A helical minibinder against SmI1 / Knr4

A helical tyrosine stood at the centre of the site addressed on SmI1 / Knr4, a protein from Bacillales. Around it lay a phenylalanine, a loop bearing an isoleucine, and a rim of acidic side chains. The structures and binding effects described here were computed, not measured, and may be mistaken.

The target sequence, possibly a single domain of the protein, was: MINTYGLELNPPVAENKIKKVETELGITFPKDYIEFISNSNGAEGSLGENYLIIWSIEDIIELNEAYGVNDFAKGIVVFGSDGGDTAFAFDTRTNETHIVTVPFIGMDLEEVTTCSNTFNGFLQYFLNTQ

The starting binder, of 91 residues, was: NMGEYKTPEEIRERIDELMEEVDEKYKKKALEEGDPRALKLYEKALKHGEHLRELNEEFEEKIEEGDDRKADLIGAVLRHPLFAFHNYLLN

The binder met the target with its second and third helices. The second ran past target Ala66, Tyr67 and Phe72 and the loop around Ile105, while the third reached from target Glu62 and Leu63 across Tyr67 to the same loop. Each mutant was made from the working design, meaning the best so far, and compared with it. A mutation was carried forward only if it improved the prediction.

The first mutation, His48Gln, replaced a second-helix histidine that touched target Phe72 and Ile105 and hydrogen-bonded to the backbone of Gly106 and Met107. When it was put into the binder, predicted affinity for the target fell. Glutamine kept the nonpolar contacts but lost the hydrogen bonds, suggesting that the rigid imidazole was better placed to engage this loop.

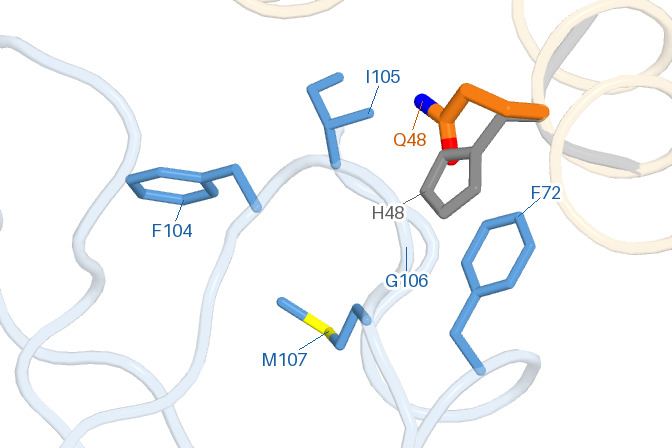
His48Gln, with the old side chain in gray, the new one in orange, and target Phe72, Phe104, Ile105, Gly106 and Met107 in blue. Here and below, any dashes link polar atoms that lie close in one sampled model; the text counts only contacts that most of the models share.

Pro81Leu changed a third-helix proline that rested against target Tyr67. The result was a far better binder in the prediction, and it became the working design. Leucine also touched Tyr67, while binder His80 and Ala84 lost their packing against target Gly84 and Asp85, respectively. With no new partner to explain the gain, a likely cause was the removal of proline, which lacks an amide hydrogen and strains a helix.

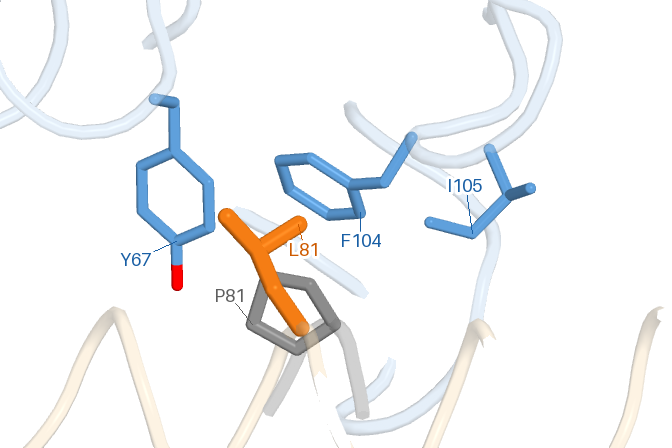
Pro81Leu beside target Tyr67, Phe104 and Ile105.

A turn earlier, Val77Ile enlarged a side chain lying on target Ala66 and Tyr67. It pushed modelled binding downward. Isoleucine kept Tyr67 but exchanged Ala66 for target Leu63, and binder Ala84 regained target Asp85. The extra carbon may have been awkward in a space that valine already filled.

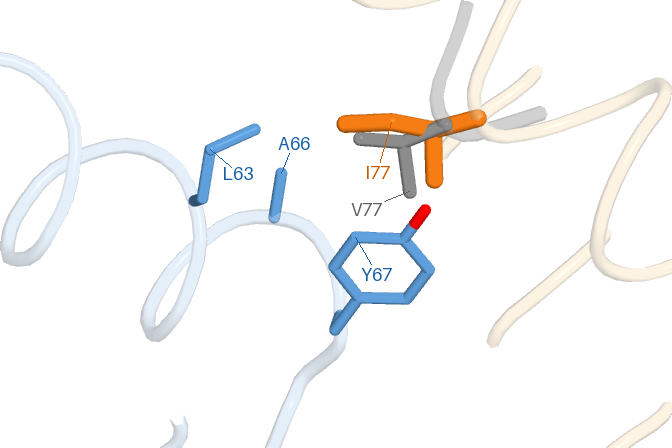
Val77Ile with target Leu63, Ala66 and Tyr67.

Leu81Arg placed a charge where the new leucine met target Tyr67. With this mutation, computed affinity dropped. Arginine still touched Tyr67 and hydrogen-bonded to the backbone of target Ala66, but binder His51 lost both of those interactions and touched target Gly68 instead. The long, charged side chain probably competed with its neighbour.

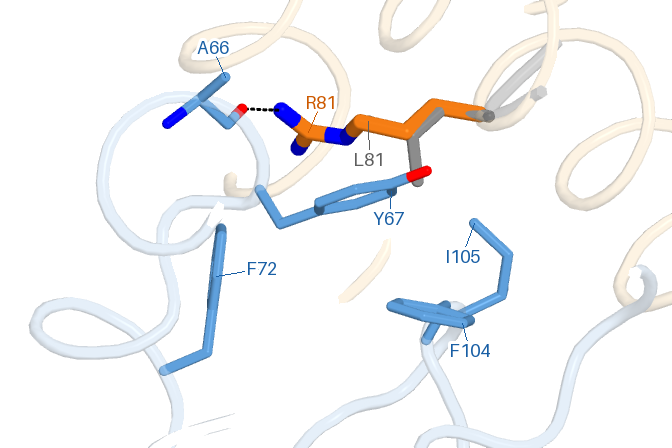
Leu81Arg among target Ala66, Tyr67, Phe72, Phe104 and Ile105.

Lys44Arg altered a second-helix lysine that formed salt bridges with target Asp108 and Glu111. The prediction was essentially no change in binding. Arginine paired with target Glu110 and Glu111 while still touching Asp108, so either cation appeared to suit this acidic patch.

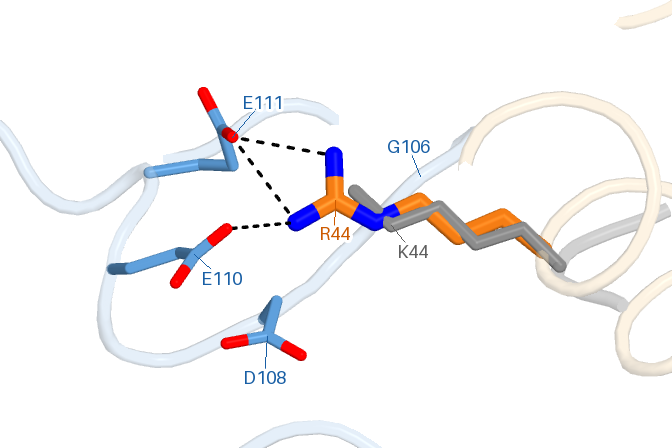
Lys44Arg near target Gly106, Asp108, Glu110 and Glu111.

His51Tyr exchanged a second-helix ring that lay against target Tyr67 and Phe72 and hydrogen-bonded to the backbone of Ala66. It moved expected binding in neither direction. Tyrosine preserved these interactions and added bonds to the backbone of target Glu65 and Gly68. Elsewhere, binder Lys44 lost its salt bridge to target Asp108 and binder Lys47 its bond to target Asp71, which may have offset the additions.

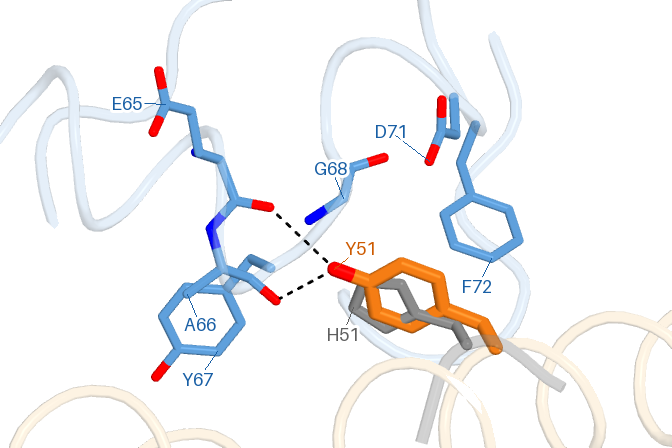
His51Tyr alongside target Glu65, Ala66, Tyr67, Gly68 and Phe72.

Lys47Tyr replaced a second-helix lysine that leaned on target Phe72 and bonded to the backbone of Asp71. When it was introduced, predicted affinity held. Tyrosine kept only Phe72; binder His48 gained packing against target Gly106, and binder His51 parted from target Tyr67. The bond to Asp71 seemed dispensable.

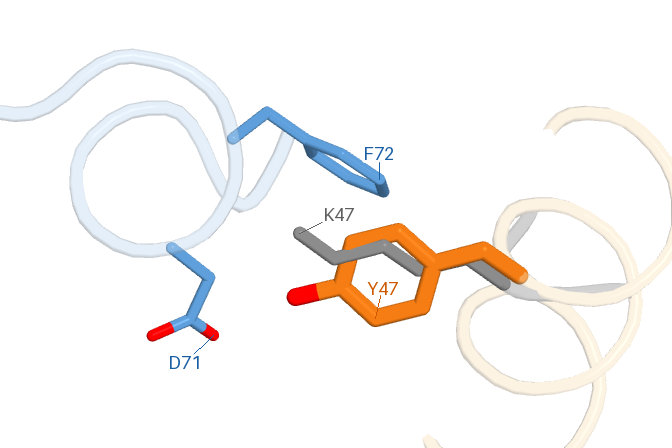
Lys47Tyr with target Asp71 and Phe72.

His51Ile put a branched aliphatic residue in place of the histidine that engaged target Ala66, Tyr67 and Phe72. The model indicated a worse binder. Isoleucine reached only Phe72, and its side chain could not hydrogen-bond to the Ala66 backbone. Since tyrosine had been tolerated, the position appeared to favor a flat ring with a polar group.

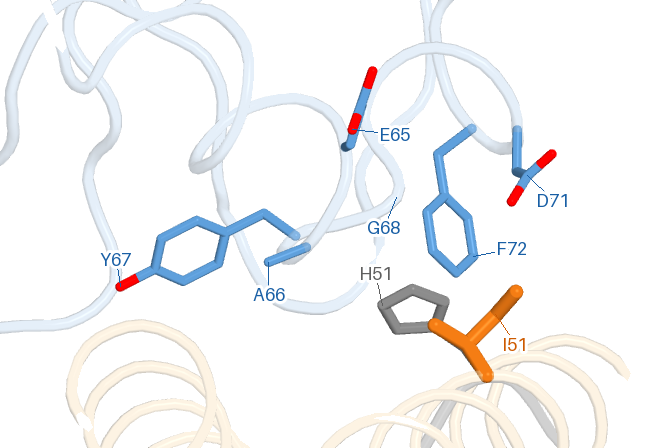
His51Ile facing target Ala66, Tyr67, Phe72 and their neighbours.

Early in the third helix, Lys70Arg changed a lysine that touched target Glu62 and formed a salt bridge with it. Computed binding stayed about where it was. Arginine bridged to target Glu65 as well as Glu62, but ion pairs at the edge of an interface compete with water, and the addition was probably worth little.

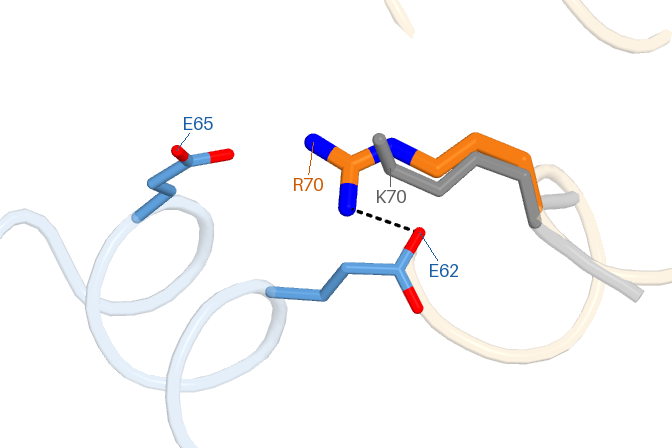
Lys70Arg opposite target Glu62 and Glu65.

Phe85Gly removed a third-helix ring that sat against target Ile105. Once it was made, predicted affinity declined. Glycine scarcely reached Ile105, and binder His48 lost its bond to the backbone of target Gly106. Both the uncovered nonpolar surface and the low helical propensity of glycine could have contributed.

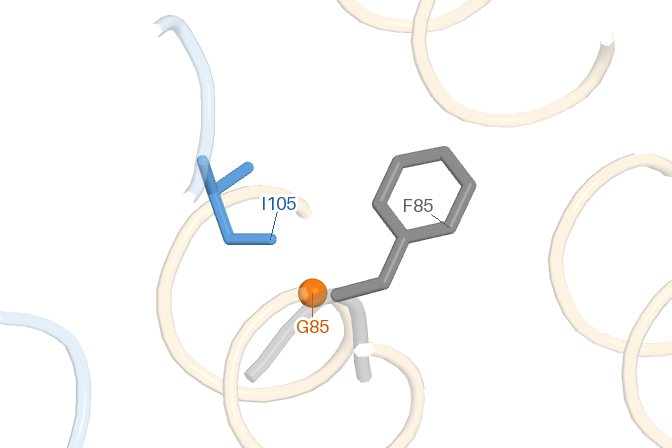
Phe85Gly next to target Ile105.

Leu55Phe enlarged the second-helix residue that covered target Ala66. The outcome was a weaker predicted binder. Phenylalanine still met Ala66, and binder Asn87 gained a hydrogen bond to target Asp85, but binder His51 and Ala84 lost touch with target Tyr67 and Ile105, respectively. The larger ring may have shifted the seating of the helices.

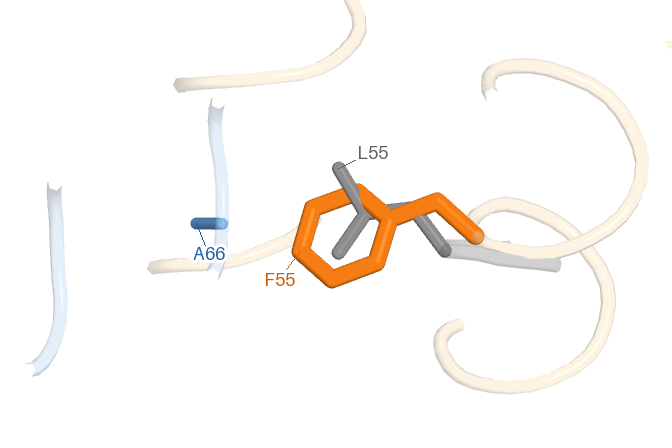
Leu55Phe beside target Ala66.

Lys70Glu reversed the charge of the lysine paired with target Glu62. In effect, it pushed modelled binding nowhere. The salt bridge gave way to like charges in close proximity, which would ordinarily be unfavorable. Together with the arginine mutant, this suggested that charge mattered little at this position.

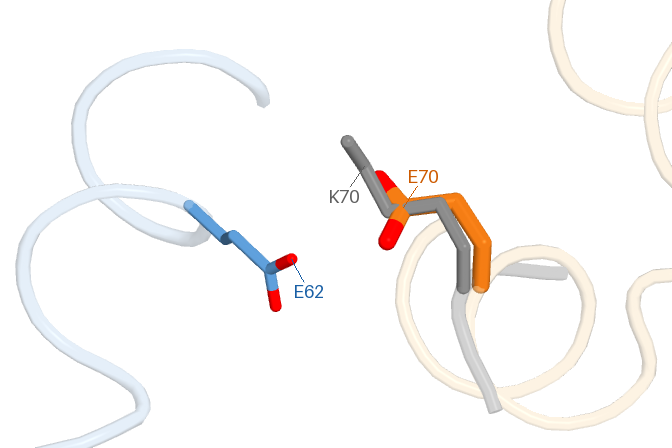
Lys70Glu opposite target Glu62.

Tyr88Phe removed the hydroxyl from a ring that touched target Ile105, late in the third helix. When it was put into the binder, predicted affinity rose, and it joined Pro81Leu in the working design. Phenylalanine stayed on Ile105, although binder Ala84 lost that contact. Binder Lys44 gained a hydrogen bond to the backbone of target Gly106, and binder Asn87 one to target Asp85. A wholly nonpolar ring plausibly suited the isoleucine better, having no hydroxyl to strip of water.

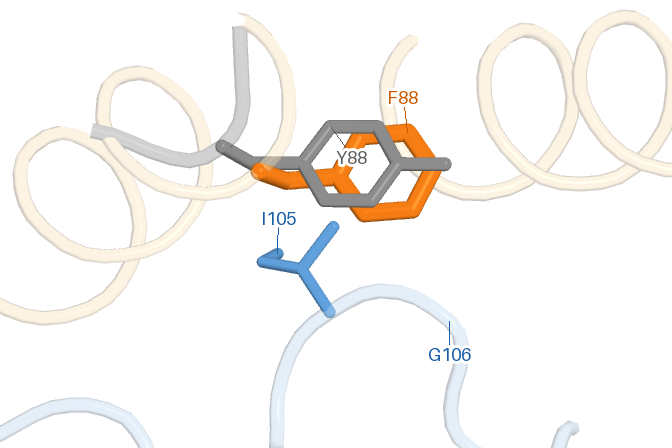
Tyr88Phe with target Ile105 and Gly106.

His51Arg substituted a long cation for the ring that bonded to target Ala66 and contacted Tyr67 and Phe72. This gave a far worse binder in the model. Arginine kept Phe72 but left Tyr67, and bonded to the backbone of target Glu65 in place of Ala66. The newly gained bonds of binder Lys44 and Asn87 also disappeared. Hydrogen-bonding capacity apparently could not substitute for the shape and placement of a ring.

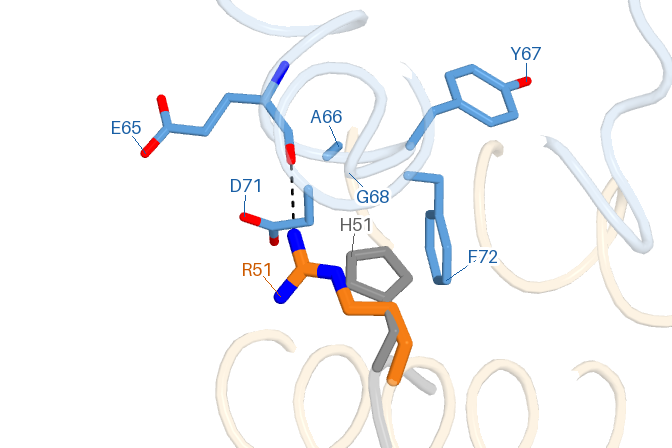
His51Arg among target Glu65, Ala66, Tyr67 and Phe72.

Leu73Lys introduced a charge at a third-helix position touching target Glu62 and Leu63. It left expected binding roughly level. Lysine retained Glu62, gave up Leu63 and formed a salt bridge with target Asp59, while binder Lys70 settled against Glu62. An ion pair seemed to compensate for the lost nonpolar contact.

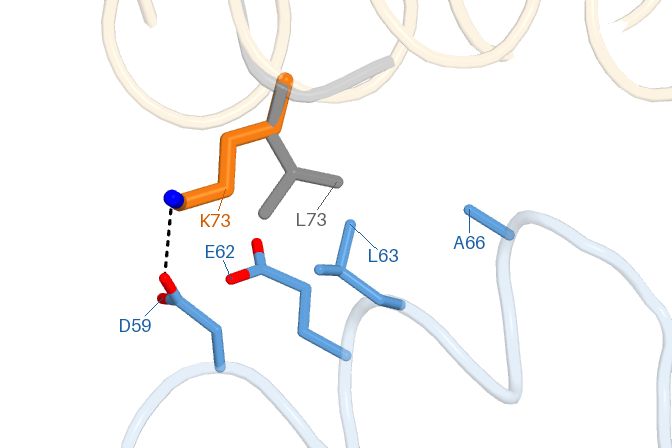
Leu73Lys near target Asp59, Glu62, Leu63 and Ala66.

Phe85Trp enlarged the binder ring that lay on target Ile105. With tryptophan in place, computed affinity fell. The indole still touched Ile105, and binder His48 and Ala84 gained contacts with the same target loop, but binder Asn87 let go of target Asp85. As glycine had also fared worse, phenylalanine was probably close to the size this position could use.

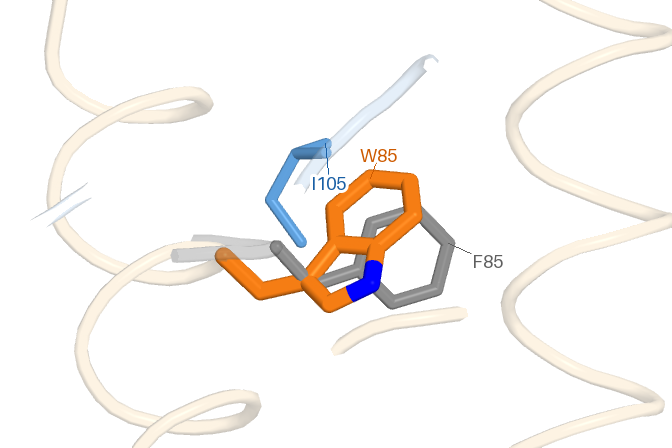
Phe85Trp against target Ile105.

Lys47Arg conserved the charge of the residue that touched target Phe72 and bonded to the backbone of Asp71. No appreciable change in binding was predicted. Arginine reproduced both interactions, and binder Ala84 regained target Ile105. The two long cations appeared interchangeable here.

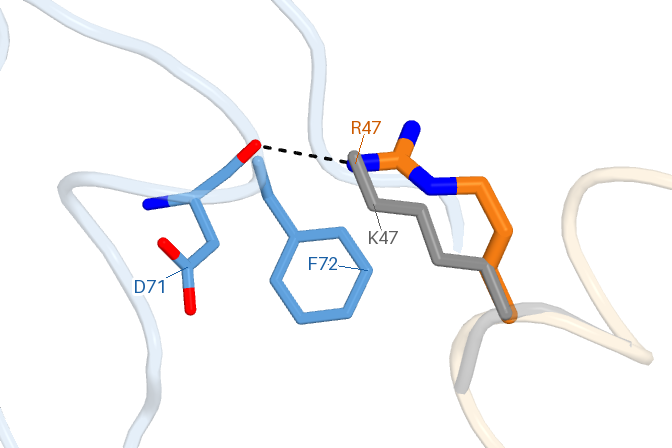
Lys47Arg beside target Asp71 and Phe72.

Leu81Trp set an indole where leucine contacted target Tyr67. It drove modelled binding sharply downward. Tryptophan reached target Phe72 and Ile105 in addition to Tyr67, while binder Asn87 lost its hold on target Asp85. The wider contact probably reflected crowding at the centre of the interface.

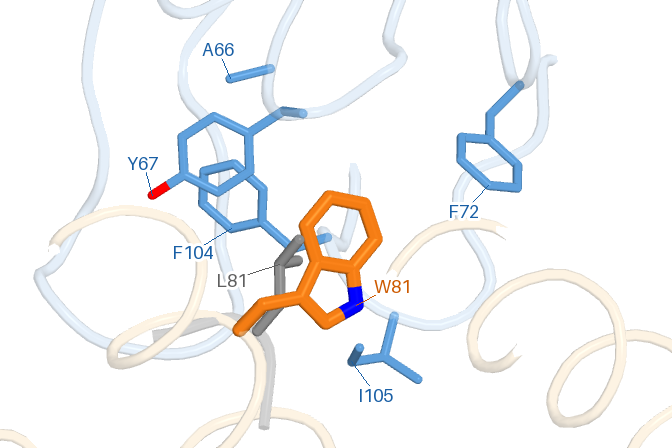
Leu81Trp among target Ala66, Tyr67, Phe72, Phe104 and Ile105.

Leu81Ser exchanged the same leucine on target Tyr67 for a small polar residue. When it was introduced, predicted affinity held steady. Serine only grazed target Tyr67 and Ile105, and binder Ala84 again touched the latter. Leucine's packing therefore seemed to contribute little, supporting the inference that the earlier gain came mainly from removing proline.

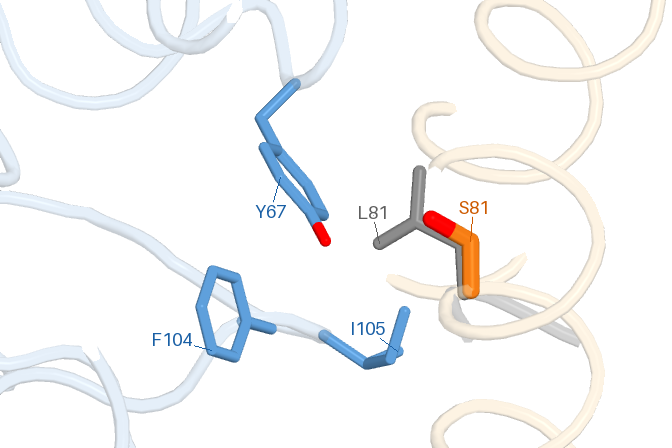
Leu81Ser with target Tyr67, Phe104 and Ile105.

The best design overall was Pro81Leu + Tyr88Phe. It was predicted to bind far better than the starting design, and its interface was modelled with confidence.

Its sequence was: NMGEYKTPEEIRERIDELMEEVDEKYKKKALEEGDPRALKLYEKALKHGEHLRELNEEFEEKIEEGDDRKADLIGAVLRHLLFAFHNFLLN

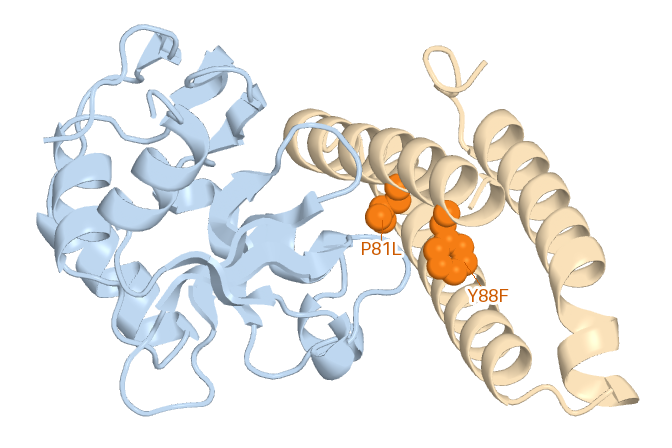
The whole final complex, with the target in pale blue, the binder in pale orange, and the side chains of Pro81Leu + Tyr88Phe as orange spheres.

Taken together, the predictions favored a binder that covered target Tyr67, Phe72 and Ile105 with closely fitting side chains and hydrogen-bonded to the backbone nearby. On the second helix, this meant histidine at position 48, bonded to target Gly106, and a polar ring, histidine or tyrosine, at position 51, bonded to target Ala66. On the third, it meant phenylalanine at positions 85 and 88 against target Ile105, and a small or medium uncharged residue, leucine or serine, at position 81. Binder Leu55 and Val77 were preferred to the larger replacements tried. Binder His80 also bonded to target Tyr67, but its contribution was not tested.

Binder positions 44, 47, 70 and 73, along the acidic rim, tolerated the substitutions tried, and added salt bridges there brought no predicted gain. The choices to avoid lay nearer the centre: proline, arginine or tryptophan at position 81, glycine or tryptophan at position 85, extra bulk over target Ala66, and replacements at positions 48 and 51 that gave up the ring and its hydrogen bond to the target backbone.